Antibody Fv variants against mannose-6-phosphate isomerase

The starting design is an antibody Fv that the modelling cannot place with confidence on its target, mannose-6-phosphate isomerase from Pseudomonadota. Every structure and outcome here is a computed view of the interface, and none is a laboratory measurement.

Target sequence, possibly a single domain of the enzyme: MPHPMKLSRADWLRGPDRWRGHVDGARFGAGVTVLFYATETVGEGPKLHVHTYDEIFVIRQGRARFTIGDETIDAEEGDVLFGPANVPHKFVNLGPGRLDTVDIHHSPEWVQTNLE

Starting design: VH: EVKLHQSGAELVNPGASVKISCKAPGYSSSLLILEWVKQRPGHGLEWIGEIAINIGVTNYNEKFKDKATFTADTSSNTAYMQLSSLTSDDSAVYYCAKYTFRYWGQGTTVTVSS VL: DIELTQSPSSMYASLGERVTITCKASQDIEEDLNWFQQKPGKSPKTLIYHATDLEDGVPSRFSGSGSGQDYSLIISSLEFEDMGIYYCLQDMSIPFTFGGGTKLELK

Backbone model:
């Protein structure tokens, strides 16, 4: 039976100015993995890639341009996007300022095939 | 500062088992994941696997799944690794490390007599 | 499994010299790459995590760089206490894997 638990930011965060890391569910018996992504740089973002599982993106701060399959979607703080399994996607910081996302992978492990 | 303390050196016979401990200081409601690493002279470092002490969830490197067994005692904040069916290939220094590998125990030398 | 190919396996360098050690991953590891120093008889000590982030208390002459599959550890001006063995580690995917190590010796 799954046990309640807390993983503190210090346990997955690398560097004081980075809100980047991942918490793979396999490490505590969960079926999802949480990725944290942030950048201060306009135009920066994950290159085109694909997963064999669904992904949900939560825009916590800033603005981003997503490419999901053939669709281009501009998103802002508070938006939630869905990236279906086996559909290539990427996003970039549109600015101004910082982009901060929480990306939920429907997998106990982060598995990624880079296409760019 | 997290200090990990491991049990002392072991000299064991082939075919026997050995159990190594790794104690983390302090008690916390935070998830404590301990990593186990093997180091043989000339073979570098190998990740054996990990255990989340407070919930008992384990992940093993497939190479070691029939060699190593992880257990934990949450009340003492201690992880254990049992190595079974020992051979000379198991003679090594074994480390525990905290998740992200930023804190390491002092190492436990296991010597399997020939 | 993700393989890390570390180069060189050993090297000699002079005090004050700039030293570069490389680590190549068999696939993109998204900067989940760590560097460690190990001195004889001691546990590994973290130098760099997340490819570029310097661990607290590590001298600023150490730096890390790289992305994707190609990563480097740089010592800008070698000091006597920098002798030892250096390892890279990927912690993106289990099983976590180490590079083969680089033994750094004084010339």

Binder residues carry the prefix H: (heavy chain) or L: (light chain), and residues without a prefix belong to the target. Numbering runs sequentially along each chain and follows no antibody scheme. Each variant is built on and compared with the reference, the best design so far.

Variant 1, H:E50Y + H:V57W, is predicted to weaken binding. Both substitutions put large aromatic rings in CDR-H2, and one also removes a negative charge. Neither this variant nor the start has a dependable pose, so contacts cannot explain the decline.

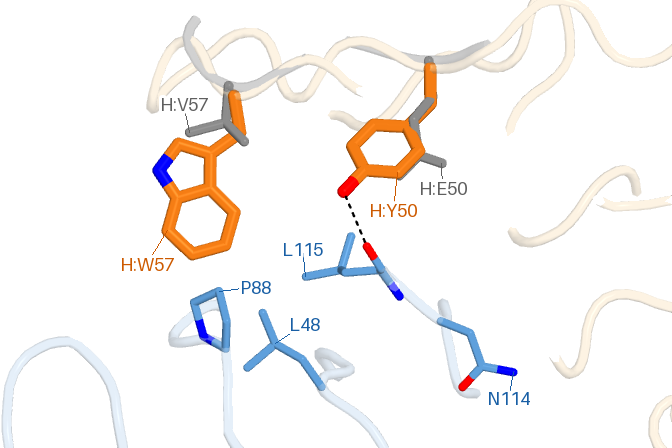
H:E50Y + H:V57W near target Leu48, Pro88, Asn114 and Leu115, with the old binder laid onto the new pose, old side chains in gray, new ones in orange and target residues in blue. Throughout, dashed lines are the polar contacts of just the one model drawn; the text follows the consensus of the predictions, so the two can differ.

Variant 2, H:V57Y, is expected to hurt. A tyrosine in place of this small CDR-H2 side chain leaves the Fv's position unresolved, so no particular contact can be blamed. The start remains the reference.

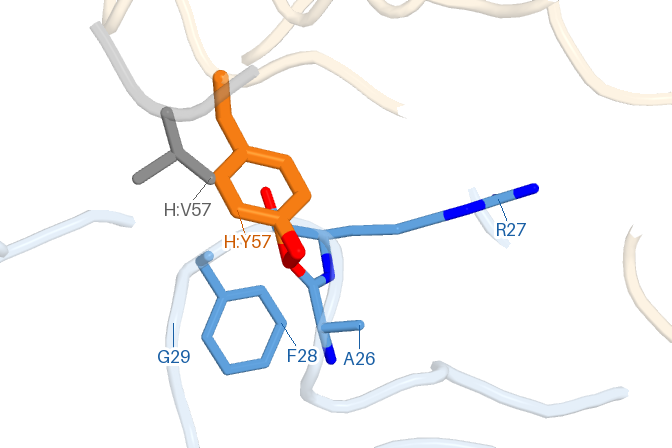
H:V57Y with target Ala26, Arg27, Phe28 and Gly29.

With variant 3, H:S30F + L:F96Y, predicted binding is weaker. CDR-H1 trades a small polar residue for a hydrophobic ring, while a CDR-L3 ring gains a hydroxyl. The placement is still uncertain and the two effects cannot be separated. Both substitutions are dropped.

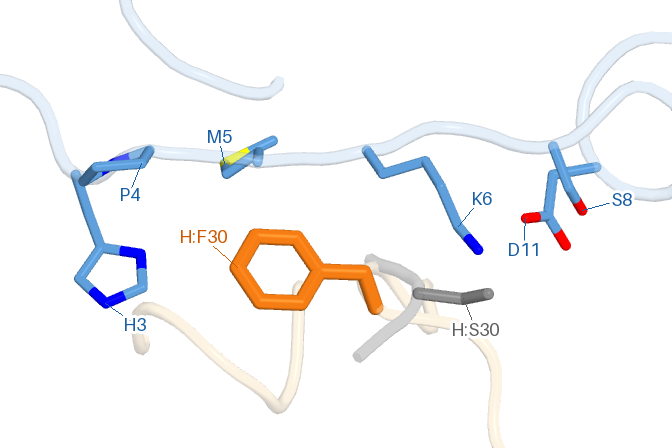
H:S30F with target residues including Met5, Lys6, Ser8 and Asp11.

Variant 4, H:L31D + L:D32Y, is predicted to strengthen binding and becomes the reference. A defined pose now appears. In CDR-H1, H:Asp31 rests against target Lys6, putting an acid beside a basic side chain. In CDR-L1, L:Tyr32 lies among Arg14, Gly21, His22 and Trp110, with hydrogen bonds to His22 and the Gly21 backbone. Its ring plausibly gives this patch more packing surface than aspartate could, though either substitution may account for the gain.

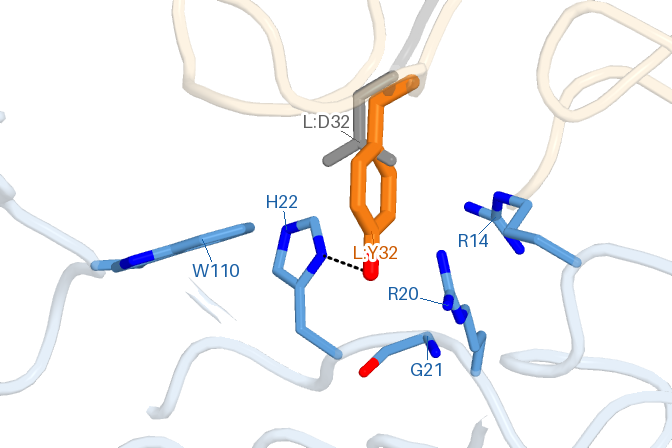
L:D32Y with target Arg14, Arg20, Gly21, His22 and Trp110.

Variant 5, H:V57D, is predicted to destabilize the complex severely. In the reference, H:Val57 sits against target Phe28 and Gly29, and with aspartate there the Fv no longer has a reliable pose. A likely reason is the cost of pulling a carboxylate out of water and onto a nonpolar surface. Valine stays.

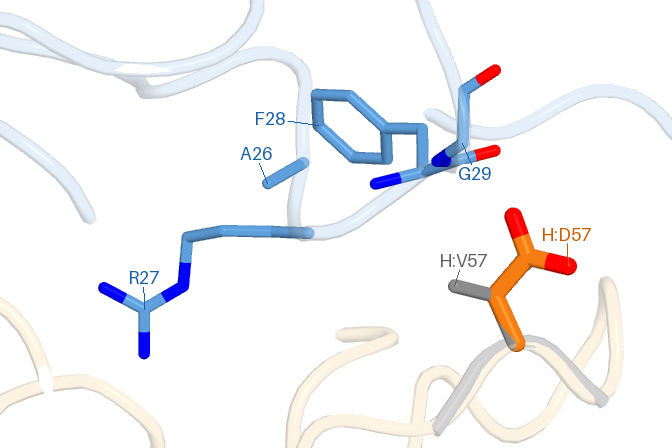
H:V57D laid onto the earlier design's pose, with target Ala26, Arg27, Phe28 and Gly29.

In variant 6, H:T100P, the modelled interface improves greatly. The CDR-H3 threonine touches target Asp11 and Arg14, whereas proline here keeps only Asp11. The gains come elsewhere: H:Asp31 forms a salt bridge with Lys6, H:Tyr99 hydrogen-bonds to Arg14, and L:Tyr32 bonds to the His22 backbone. Proline restricts backbone rotation, so it may hold the loop in a shape that seats the whole Fv better. This variant becomes the reference.

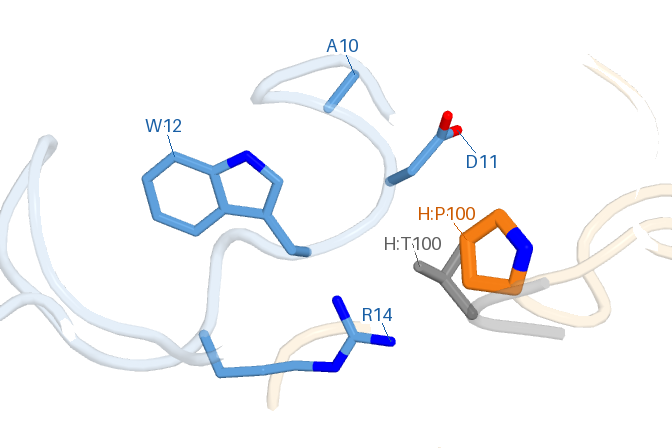
H:T100P with target Ala10, Asp11, Trp12 and Arg14.

Variant 7, H:D31K + H:L32A, is predicted to weaken binding and is set aside. The salt bridge to target Lys6 disappears, and H:Lys31 only grazes Met5 and Lys6, perhaps because like charges repel. H:Ala32, like the leucine before it, hardly reaches Met5. H:Ser30 loses its backbone bond to Lys6 and H:Tyr99 comes off Asp11. New CDR-L2 contacts with Arg14 and Gly15 apparently fail to compensate.

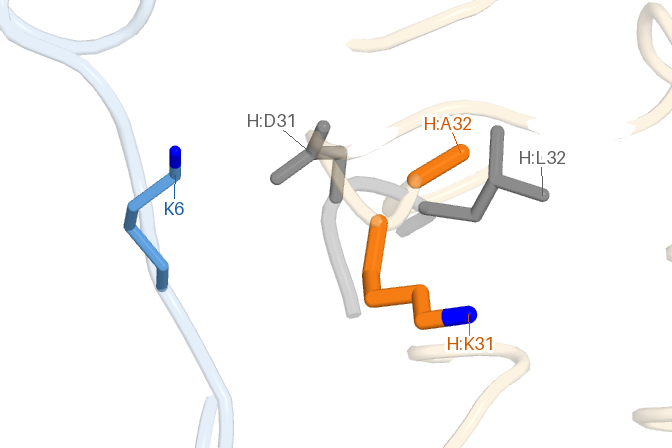
H:D31K + H:L32A with target Lys6.

For variant 8, H:D31I + L:E30D, predicted binding is much weaker. Isoleucine cannot keep the salt bridge to target Lys6, and aspartate shortens the CDR-L1 side chain that leans on Trp110. The pose becomes uncertain, leaving it unclear which change matters more. The reference stands.

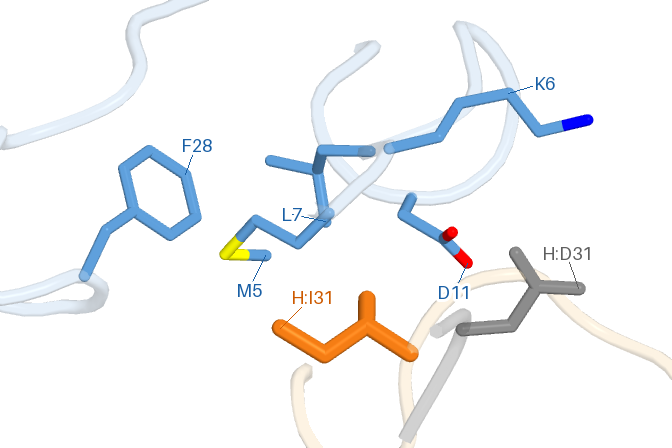
H:D31I with target Met5, Lys6, Leu7, Asp11 and Phe28.

Variant 9, H:V57L, is expected to hurt badly. Leucine contacts target Arg27 and Phe28 where valine contacts Phe28 and Gly29, and L:His50 gains a bond to the Arg14 backbone. These modest shifts do not explain so large a loss. Since tyrosine and aspartate also fare poorly here, the site seems to need valine's compact, branched shape as well as its hydrophobicity. Valine is retained.

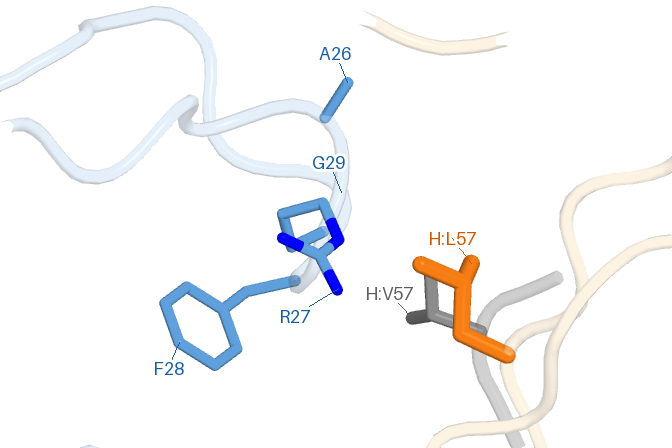
H:V57L with target Ala26, Arg27, Phe28 and Gly29.

In variant 10, H:S30T + H:D31L + L:Y32F, the modelled interface deteriorates sharply and no trustworthy pose remains. Leucine removes the charge that pairs with target Lys6, phenylalanine lacks the hydroxyl for bonding to His22, and threonine adds a branch where the CDR-H1 backbone meets Lys6. Any of these could contribute, and none is kept.

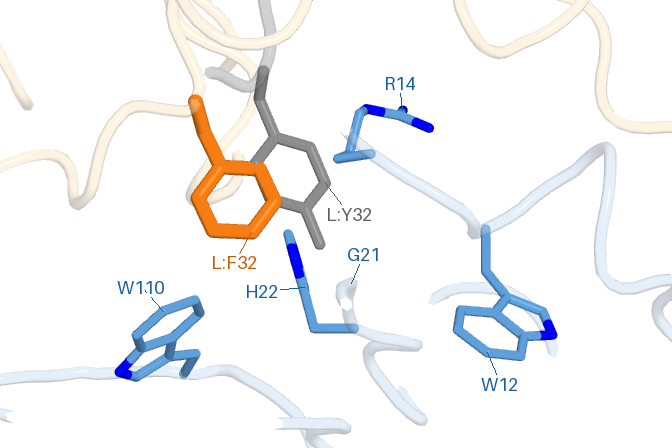
L:Y32F with target Trp12, Arg14, Gly21, His22 and Trp110.

Variant 11, L:E30Y, is predicted to stabilize the complex and is carried forward. Tyrosine preserves the glutamate's contact with target Trp110 and adds hydrogen bonds to Gln112 and Asn114. Elsewhere, L:Phe96 settles against Arg27. A ring with a polar tip probably suits a patch where tryptophan lies beside amide side chains.

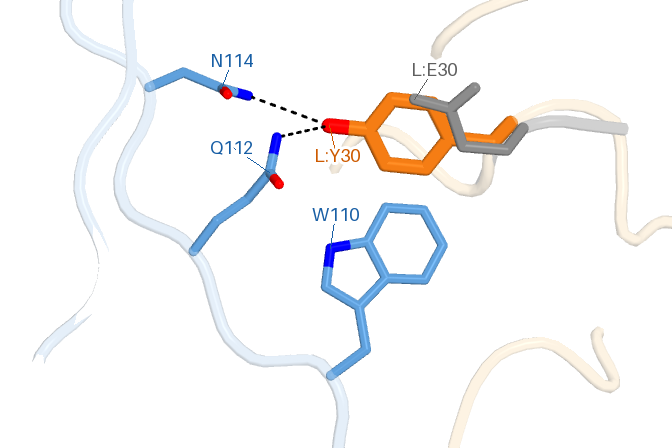
L:E30Y with target Trp110, Gln112 and Asn114.

Variant 12, H:N54S + L:P95R, is expected to help and takes over as the reference. The CDR-L3 proline has no consistent target contact, but L:Arg95 forms a salt bridge with Glu109. In CDR-H2, serine gives up asparagine's packing against His3 and its bond to the Pro4 backbone, and only skims that segment. H:Asn59 gains contact with Ala26 and L:Met92 with Gln112, while the L:Asp91 backbone picks up a bond to His22 and L:Tyr32 loses one. The new charge pair is a plausible source of the gain, but it is not tested alone.

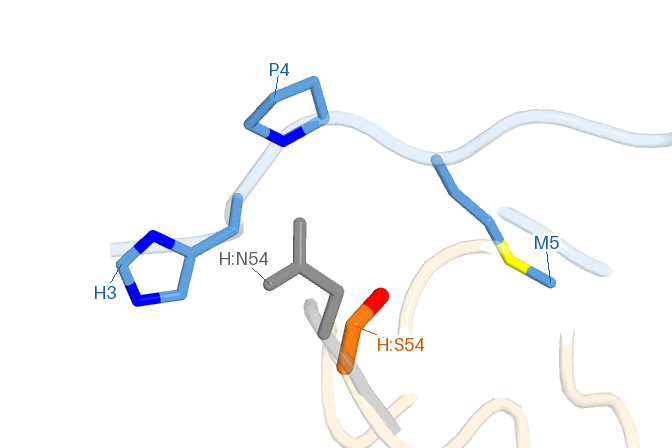
H:N54S with target His3, Pro4 and Met5.

With variant 13, H:S29K + L:D53E + L:F96Y, predicted binding is stronger, and all three substitutions enter the reference. H:Lys29 bonds to target Lys6 and Ser8 through its backbone, where serine has no lasting contact. The longer L:Glu53 turns a glancing CDR-L2 contact into packing against Pro16, and L:Tyr96 hydrogen-bonds to Arg27, which phenylalanine only brushes in the preceding design.

CDR-H1 appears to reseat. H:Ser30 exchanges its backbone bond to Lys6 for contact with Leu7 and hydrogen bonds to Asp11 and the Ser8 backbone. L:Asp91 loses packing against Arg14, and the H:Asp31 salt bridge goes, so that bridge is evidently dispensable in this arrangement. The credit cannot be divided among the substitutions.

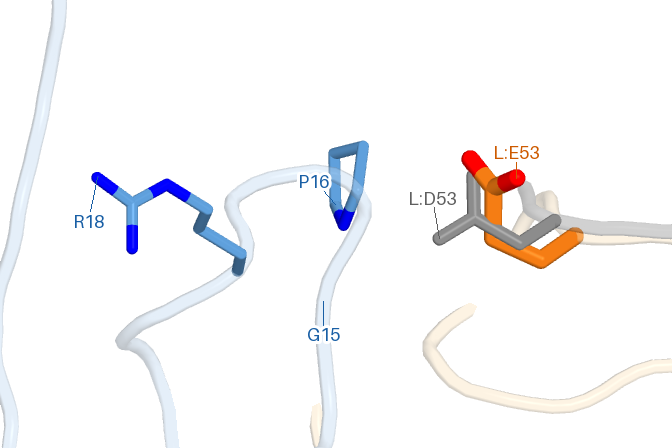
L:D53E with target Gly15, Pro16 and Arg18.

Variant 14, H:K29Q + H:I55N, leaves predicted binding about the same, and the reference is unchanged. Glutamine retains only a faint contact with target Lys6, and H:Ser30 comes off Leu7. In CDR-H2, H:Asn55 keeps isoleucine's contacts with His3 and Met5 but loses Phe28. The lack of a penalty suggests that the lost contacts contribute little.

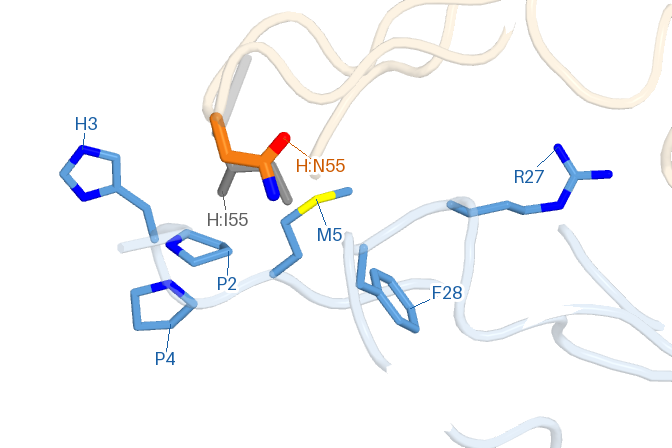
H:I55N with target residues including His3, Met5 and Phe28.

Variant 15, H:Y99D + L:E31I + L:D91T, is predicted to weaken binding greatly and is discarded. The ring of H:Tyr99 lies against target Leu7, Asp11 and Arg27, and aspartate replaces that packing with salt bridges to Arg14 and Arg27. L:Thr91 keeps the backbone bond to His22 but forfeits a salt bridge to Arg14. L:Ile31 meets Pro16, where glutamate only grazes Arg20. The light chain gains some other contacts, while H:Ser30, H:Val57 and H:Pro100 all lose some. New charge pairs seem unable to repay the loss of the ring and the original bridge, although the substitutions are not separated.

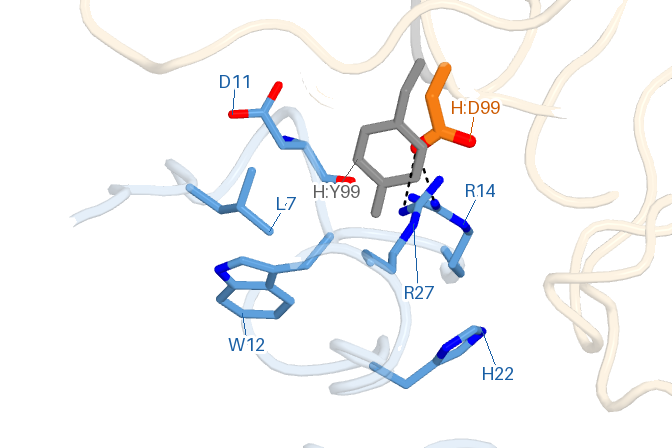
H:Y99D with target residues including Leu7, Asp11, Arg14 and Arg27.

Variant 16, H:K98N + L:Q27R + L:Y96F, is predicted to destabilize the complex and is not kept. Asparagine abandons the CDR-H3 salt bridge to target Asp11, and L:Phe96 touches Arg27 without the hydrogen bond. L:Arg27 bonds to the Gln112 backbone, where glutamine makes only slight contact. L:Tyr30 shifts from Lys47 to Trp110, Gln112 and Asn114, while H:Tyr99 loses Leu7 and L:Tyr32 loses Gly21. The lost polar contacts with Asp11 and Arg27 may outweigh the gains around Gln112.

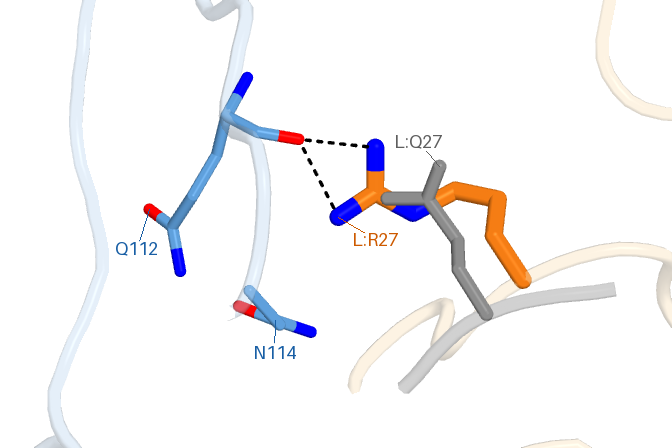
L:Q27R with target Gln112 and Asn114.

In variant 17, L:Y32F, the modelled interface is essentially unchanged, and the reference keeps tyrosine. Both rings nestle against target Arg14, Gly21, His22 and Trp110, although L:His50 loses contact with Pro16. In this setting the ring appears to do the work without the hydroxyl. That hints at the heavy-chain substitutions as the problem in variant 10, but tyrosine makes hydrogen bonds in that earlier reference and could matter more there.

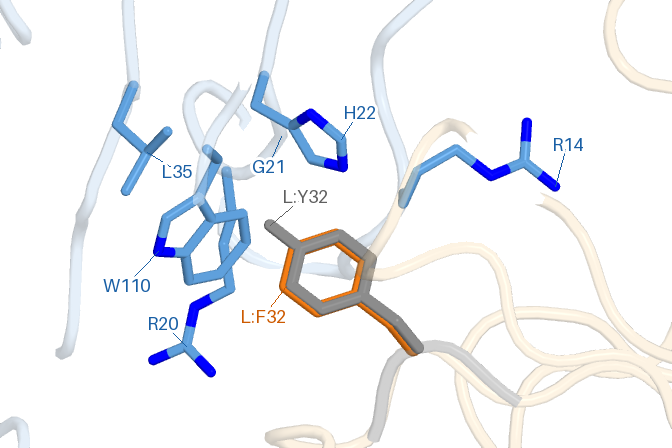
L:Y32F with target residues including Arg14, Gly21, His22 and Trp110.

The best design is variant 13, which carries H:S29K + H:L31D + H:N54S + H:T100P + L:E30Y + L:D32Y + L:D53E + L:P95R + L:F96Y. Its predicted binding is much stronger than that of the start, and its interface is modelled with confidence.

Final design: VH: EVKLHQSGAELVNPGASVKISCKAPGYSKSDLILEWVKQRPGHGLEWIGEIAISIGVTNYNEKFKDKATFTADTSSNTAYMQLSSLTSDDSAVYYCAKYPFRYWGQGTTVTVSS VL: DIELTQSPSSMYASLGERVTITCKASQDIYEYLNWFQQKPGKSPKTLIYHATELEDGVPSRFSGSGSGQDYSLIISSLEFEDMGIYYCLQDMSIRYTFGGGTKLELK

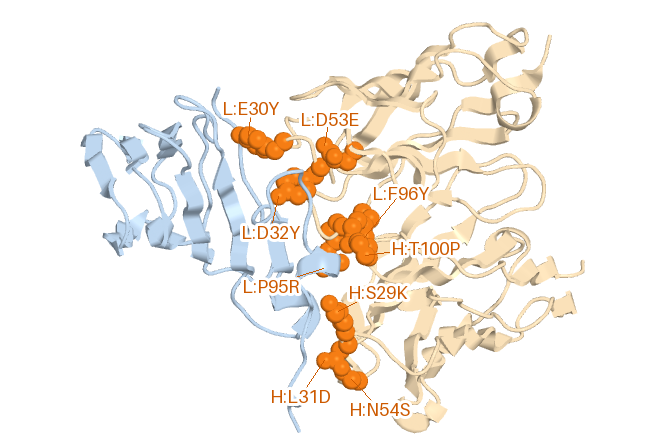
The whole final complex, with the target in pale blue, the binder in pale orange and side chains that differ from the start as orange spheres.

The predictions favor a binder that meets this target's charged residues with both opposite charges and aromatic packing. H:Lys98 pairs with target Asp11, L:Asp91 with Arg14, H:Glu35 and H:Glu50 with Arg27, and L:Arg95 with Glu109. Around these pairs, H:Tyr99 covers Leu7, Asp11 and Arg27, L:Tyr96 offers Arg27 a hydroxyl, and either tyrosine or phenylalanine at L:32 fits beside His22 and Trp110. The clearest preferences, each isolated by a single substitution, are proline at H:100, tyrosine at L:30 and valine at H:57 against Phe28 and Gly29. Combined substitutions suggest keeping a small polar residue at H:30 and aspartate at H:31 along the target's N-terminal segment, while H:29 and H:55 look more tolerant.

The predictions disfavor a larger or acidic side chain at H:57. With less certainty, because those changes come in groups, they also disfavor a hydrophobic or basic residue at H:31, trading the H:Tyr99 ring for a charge, and removing the charges at H:98 and L:91.